The target is a bacterial Trp operon repressor homolog.

Target sequence: MEFFMKHTWKLFLDLCLSAKNTDELSKVLDCFLTIEEKNDIADRYLIIKSLLDEKQTQRDIAETLNVSIAKITRGSNALKIIDPKLKSFLEKNMV

Starting minibinder: QSSGKMTLSDMFNAVVDDPNITSDDLADLTERYRESNPDIDSTDYIFDVIPMIAAILKLRKAAKQ

Backbone model:
Amino acid sequence: MEFFMKHTWKLFLDLCLSAKNTDELSKVLDCFLTIEEKNDIADRYLIIKSLLDEKQTQRDIAETLNVSIAKITRGSNALKIIDPKLKSFLEKNMV
Amino acid sequence: QSSGKMTLSDMFNAVVDDPNITSDDLADLTERYRESNPDIDSTDYIFDVIPMIAAILKLRKAAKQ
């Protein structure tokens, strides 16, 4: 079981990296992610962007985005270990 | 001392510092990251990896210009 998961994980990454751009990557991911999983990723993107902006409280973000506090907490915890290089990359590349 | 533990930032830095990173290299990085974070939920793990894929594609596109 674990061997097949590791090998298949590598094949999945190879397929993703075969995409020529983010539009192609999106089409690849559409084949593997459910609508709920895509919504969770989209929610986390907006949560991270809102937390990096530093203009809203976590409660304000939850109300504005209509997301659970649990999702906000997971996003906030991910940011606690971010170094400045990754933070700058996210700020530059998130719309 | 940061020996033995791979953080999200370490994975990101390895991705952006290597213009020739391959799918095999990324697979090794993600496995080391998961091993360093044994309590990570599978959805959070995938969410942490997807930006690495996107960064590689973006850097490859920039390198072609």

All structures and binding outcomes here are computational estimates, and none has been measured.

## Variant 1: Lys58Leu and Arg60Lys

In silico, Lys58Leu with Arg60Lys should sharply lower affinity relative to our parent sequence, the starting minibinder. In its third helix, Lys58 hydrogen-bonds to target Asn93, and Arg60 to the backbone of target Leu17. Leucine's side chain cannot hydrogen-bond and lysine has less reach than arginine, so both links may suffer, though the variant has no reliable bound model. We keep neither replacement.

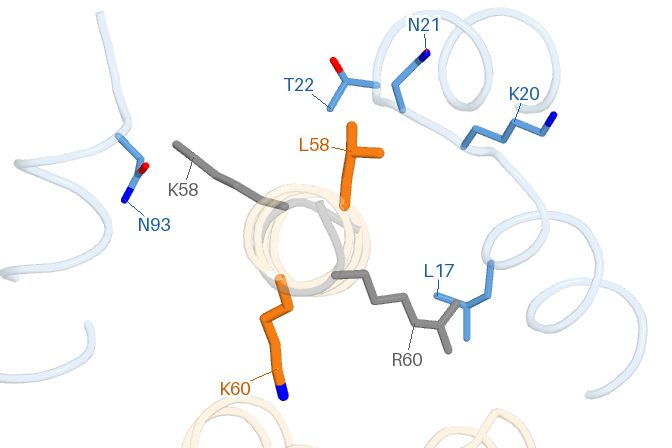
Lys58Leu and Arg60Lys are overlaid on the parent pose, with old side chains gray, new ones orange, and target residues, including Leu17 and Asn93, blue. Each close-up shows one of several predicted models, with close polar atoms joined by dashes; some don't hold up in repeat predictions, and the text doesn't count them.

## Variant 2: Ile53Ala and Ala54Asp

With Ile53Ala and Ala54Asp, computed affinity falls far below that of the parent sequence, which stays. In helix 3, Ile53 nestles against target Leu13, Cys16 and Leu25, while Ala54 grazes that same Leu25. No convincing complex emerges, plausibly because we remove hydrophobic bulk and put a charge beside a greasy patch.

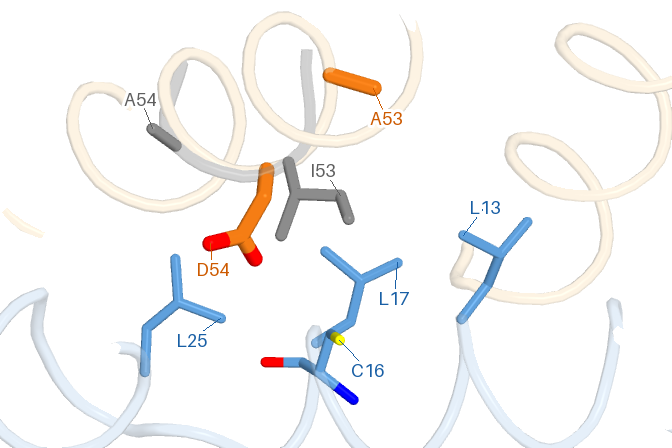
Ile53Ala and Ala54Asp are superimposed on the parent pose near target Leu13, Cys16 and Leu25.

## Variant 3: Phe12Ala and Leu26Trp

The predicted consequence of Phe12Ala with Leu26Trp is much weaker binding, so we drop both. Phe12, in helix 1, rests against target Lys85, Leu86 and Phe89, and Leu26, in helix 2, meets target Leu13. The new arrangement is uncertain, but alanine could leave a hollow, and tryptophan could crowd a leucine-sized space.

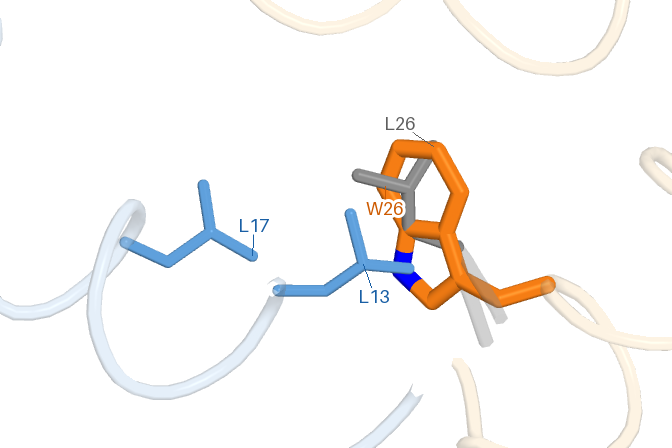
Leu26Trp is laid over the parent pose beside target Leu13 and Leu17.

## Variant 4: Ser9Tyr and Ile53Phe

In silico, Ser9Tyr with Ile53Phe should cost a great deal of affinity. Ser9, in helix 1, hydrogen-bonds to the backbone of target Asp83, and Ile53 fits against target Leu13, Cys16 and Leu25. Aromatic rings may be too bulky for either site, although we have no dependable pose to check. The parent sequence stands.

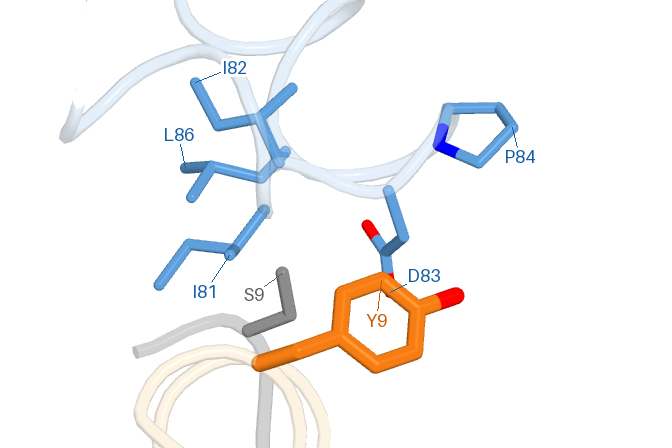
Ser9Tyr is placed on the parent pose near target Ile82, Asp83 and Pro84.

## Variant 5: Ala54Met and Arg60Lys

Modelled affinity declines steeply with Ala54Met and Arg60Lys, and neither goes forward. Along helix 3, Ala54 only brushes target Leu25, while Arg60 bonds to the backbone of target Leu17. Methionine may lack room, or lysine may miss that bond. The variant cannot be placed reliably, so both remain guesses.

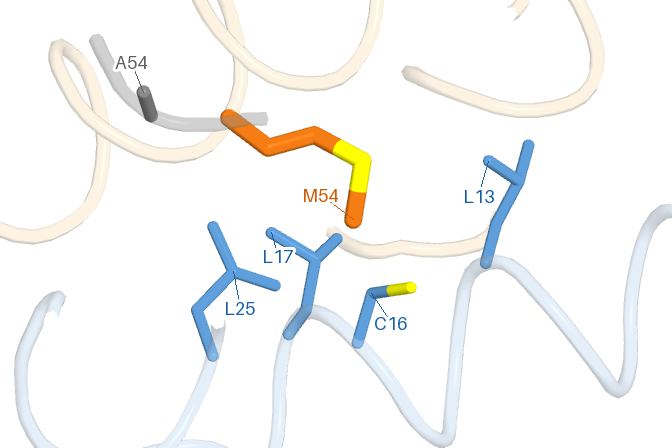
Ala54Met is overlaid on the parent pose by target Leu17 and Leu25.

## Variant 6: Asp28Thr and Thr30Val

The expected result of Asp28Thr with Thr30Val is greatly weakened binding. Both sit in helix 2, where Asp28 has no lasting target contact and Thr30 hydrogen-bonds to target Trp9. Valine has threonine's shape without its hydroxyl, which suggests that bond matters, but the replacements come together and the new pose is unresolved. We keep the parent sequence.

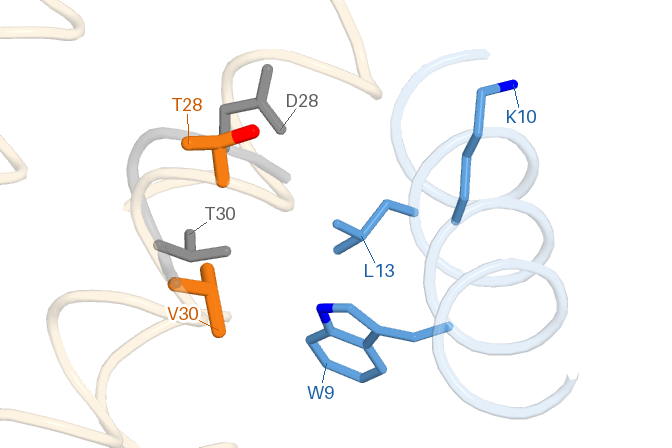
Thr30Val and Asp28Thr appear with target Trp9, Lys10 and Leu13.

## Variant 7: Thr22Met and Asp44Lys

Thr22Met with Asp44Lys is predicted to cut affinity severely, so we leave both behind. Thr22, in a binder loop, skims target Leu17, while Asp44, in helix 3, forms salt bridges with target Arg44 and Arg74. We get no trustworthy pose, but repulsion between lysine and those arginines is a likely contributor.

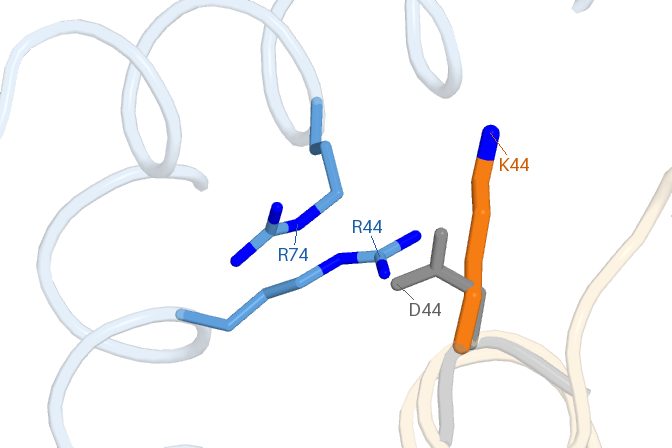
Asp44Lys is superimposed on the parent pose beside target Arg44 and Arg74.

## Variant 8: Tyr45Trp and Val49Leu

In silico, affinity with Tyr45Trp and Val49Leu drops far below that of the parent sequence, which we retain. Both original residues lean from helix 3 onto target Trp9. Enlarging them together may overcrowd its ring, though the modelling does not settle on a bound arrangement.

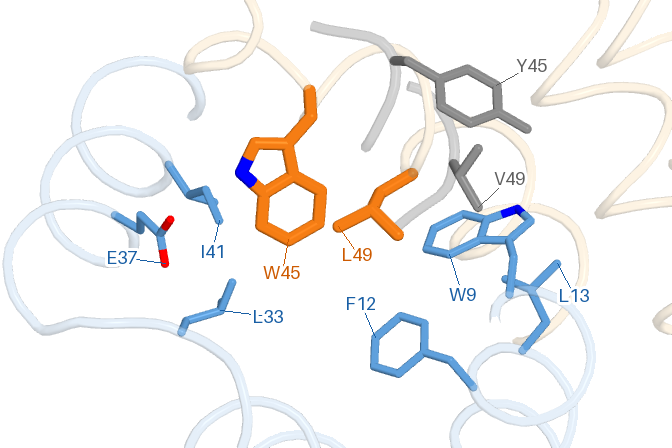
Val49Leu and Tyr45Trp are shown with target Trp9, Leu13 and Ile41.

## Variant 9: Asn13Tyr and Ile53Met

The computed consequence of Asn13Tyr with Ile53Met is far weaker binding. Asn13, in helix 1, hydrogen-bonds to target Asp83, and Ile53 covers target Leu13, Cys16 and Leu25. With no clear new pose, we can only infer that tyrosine disrupts the polar pairing or flexible methionine fits less snugly. We discard both.

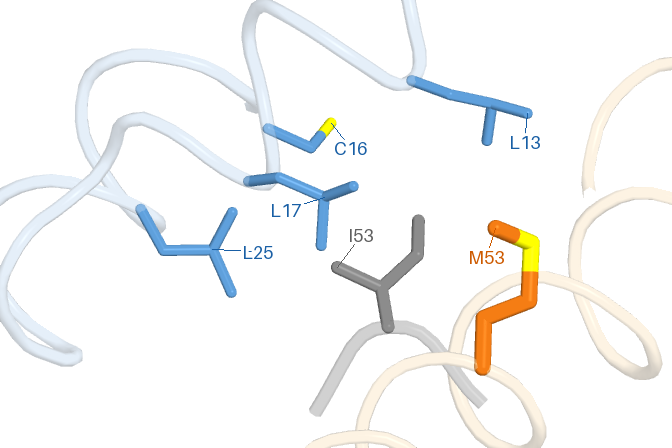
Ile53Met appears among target Leu13, Cys16, Leu17 and Leu25.

## Variant 10: Phe12Tyr and Glu31Leu

In silico, Phe12Tyr with Glu31Leu should reduce affinity drastically. Phe12 lies against target Lys85, Leu86 and Phe89, and Glu31, in helix 2, against target Lys6. The new contacts are unknown, but a hydroxyl may be unwelcome in the first site, and leucine removes a complementary charge from the second. The parent sequence is unchanged.

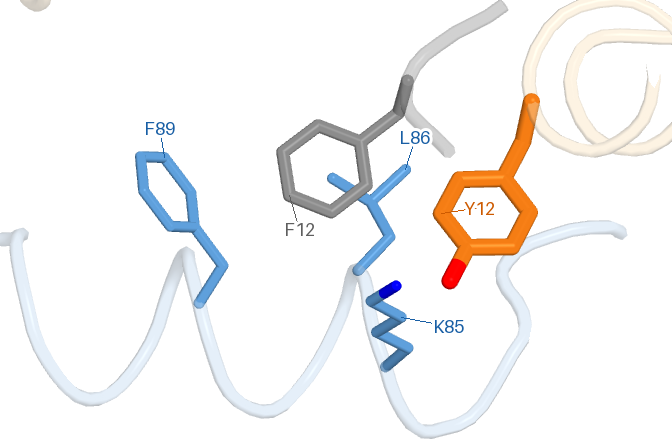
Phe12Tyr is laid over the parent pose near target Lys85, Leu86 and Phe89.

## Variant 11: Ser23Met and Phe47Met

Predicted affinity plunges with Ser23Met and Phe47Met, and we adopt neither. Ser23, in helix 2, hydrogen-bonds to target Asp14, while Phe47, in helix 3, touches target Ile41 and Arg44. Losing the small hydrogen-bond donor could hurt, as could altered packing at 47, but there is no credible pose to inspect.

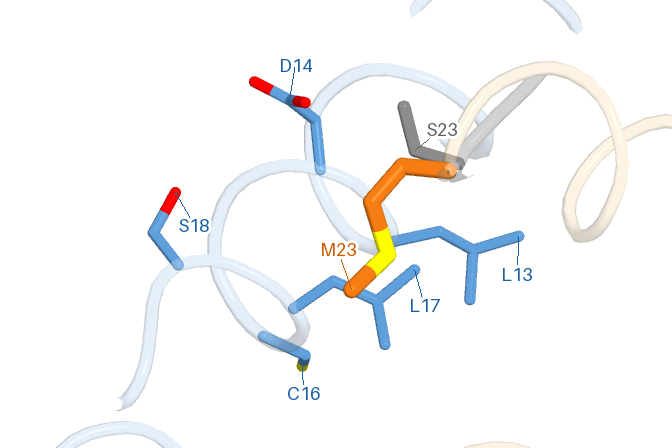
Ser23Met is overlaid on the parent pose near target Leu13, Asp14 and Leu17.

## Variant 12: Tyr45Phe and Ala55Leu

The predicted consequence of Tyr45Phe with Ala55Leu is much stronger binding. Both helix 3 positions keep their partners, 45 against target Trp9 and 55 against target Phe89. Phenylalanine may avoid the cost of burying a hydroxyl, and leucine may cover the target's ring more fully than alanine. We cannot divide the credit, and both join the parent sequence.

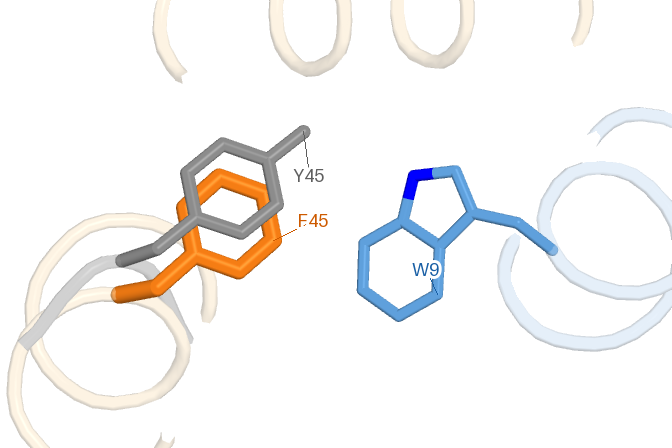
Tyr45Phe is shown beside target Trp9.

## Variant 13: Glu31Met and Asp41Ser

In silico, Glu31Met with Asp41Ser should leave affinity about the same. Binder position 31 switches from target Lys6 to Trp9, while binder Asp28 gains a salt bridge with that lysine, so gains and losses may cancel. Loop position 41 has no steady partner on the target either way. Neither replacement is kept.

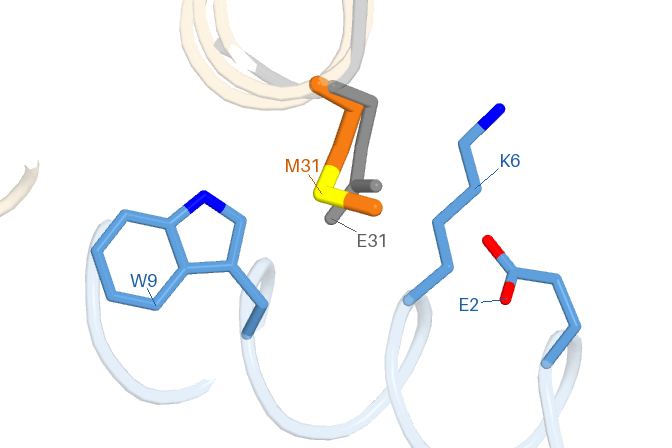
Glu31Met appears with target Glu2, Lys6 and Trp9.

## Variant 14: Asp41Ser and Phe47Ala

With Asp41Ser and Phe47Ala, computed affinity improves greatly over the parent sequence. Ala47 still reaches target Ile41 and Arg44, Ser41 now grazes target Arg74, and binder Thr43 gains contact with target Glu37 and Asp40. Perhaps removing the ring lets helix 3 settle closer, although neither replacement is tested alone. We carry both forward.

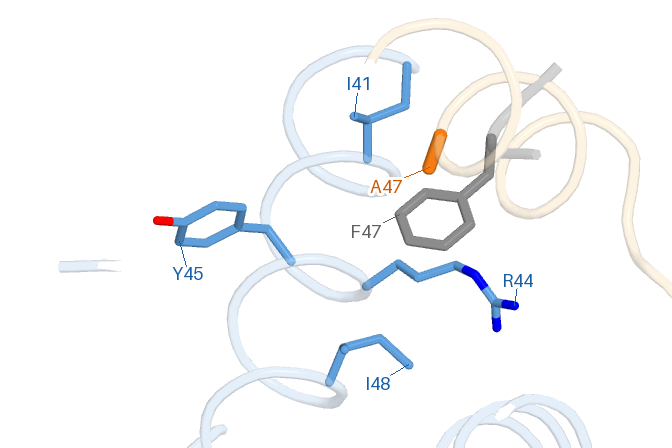
Phe47Ala is shown with target Ile41, Arg44, Tyr45 and Ile48.

## Variant 15: Phe12Tyr and Lys58Arg

The modelled effect of Phe12Tyr with Lys58Arg is much weaker binding, so the parent sequence stays. Tyr12 keeps target Leu86 but loses Lys85 and Phe89, and binder position 58 trades a glancing contact with target Thr22 for one with Asn93. Elsewhere on the binder, Ser9 shifts its packing from target Asp83 to Ile82, Leu8 loses target Leu86, and Thr43 loses target Glu37. The added hydroxyl may displace helix 1, though arginine could also contribute.

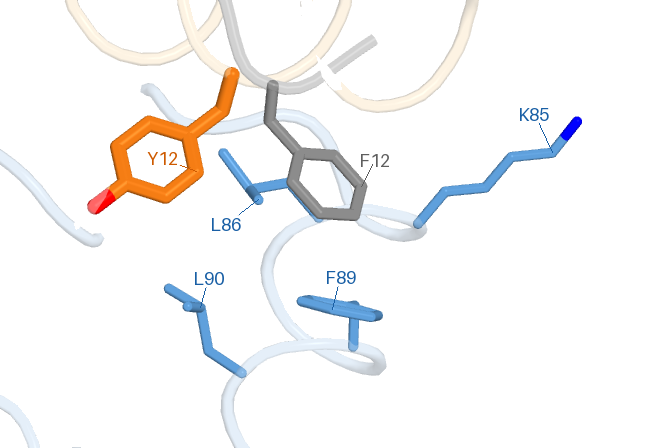
Phe12Tyr appears with target Lys85, Leu86, Phe89 and Leu90.

## Variant 16: Phe45Tyr and Leu55Ala

In silico, Phe45Tyr with Leu55Ala should lower affinity sharply. Tyr45 still meets target Trp9, but Ala55 scarcely reaches the target Phe89 that leucine rests against. This reversal supports the value of the Phe45 and Leu55 pair without separating them, and we keep that pair.

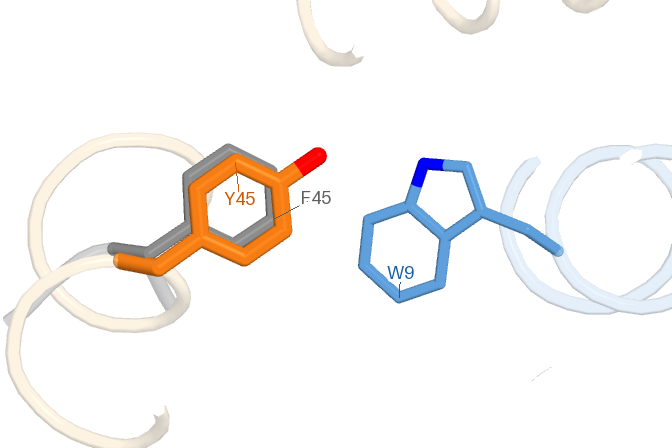
Phe45Tyr is shown next to target Trp9.

## What the predictions favor

The best design is variant 14, carrying Asp41Ser, Tyr45Phe, Phe47Ala and Ala55Leu. It has a confidently modelled interface and is predicted to bind far better than the start.

Final sequence: QSSGKMTLSDMFNAVVDDPNITSDDLADLTERYRESNPDISSTDFIADVIPMIALILKLRKAAKQ

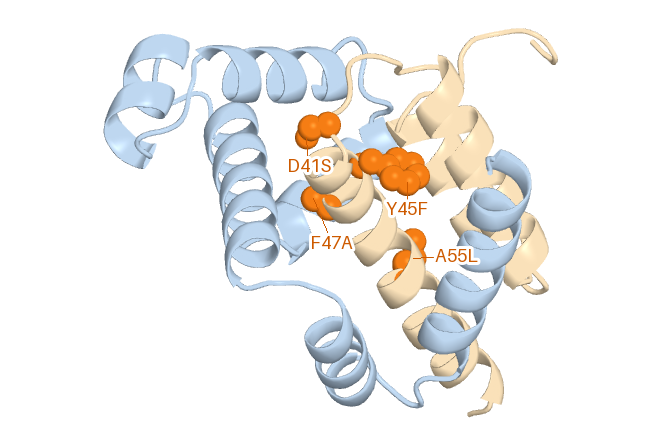
The whole complex shows the target in pale blue and the binder in pale orange, with side chains changed from the start as orange spheres.

So what does this target want? The predictions favor a hydrophobic center, with binder Leu26, Ile50, Ile53, Ile56 and Leu57 covering the leucine-rich target surface from Leu13 to Leu29. Target Trp9 takes nonpolar Phe45, Ile46 and Val49, plus a hydrogen bond from Thr30, while target Phe89 takes Phe12 and Leu55.

Around that center, they favor acidic Asp44 and Asp48 facing target Arg44, with Asp44 also reaching target Arg74. Compact polar residues supply hydrogen bonds: Ser9 and Asn13 to target Asp83, and Ser23 to target Asp14. Small side chains at binder positions 41 and 47 are favored together.

The cautions are inferences from paired replacements. On the binder, the predictions discourage tyrosine or alanine at 12, departures from isoleucine at 53, positive charge at 44, joint enlargement of 45 and 49, and trading those compact hydrogen-bonding residues for bulky or nonpolar ones.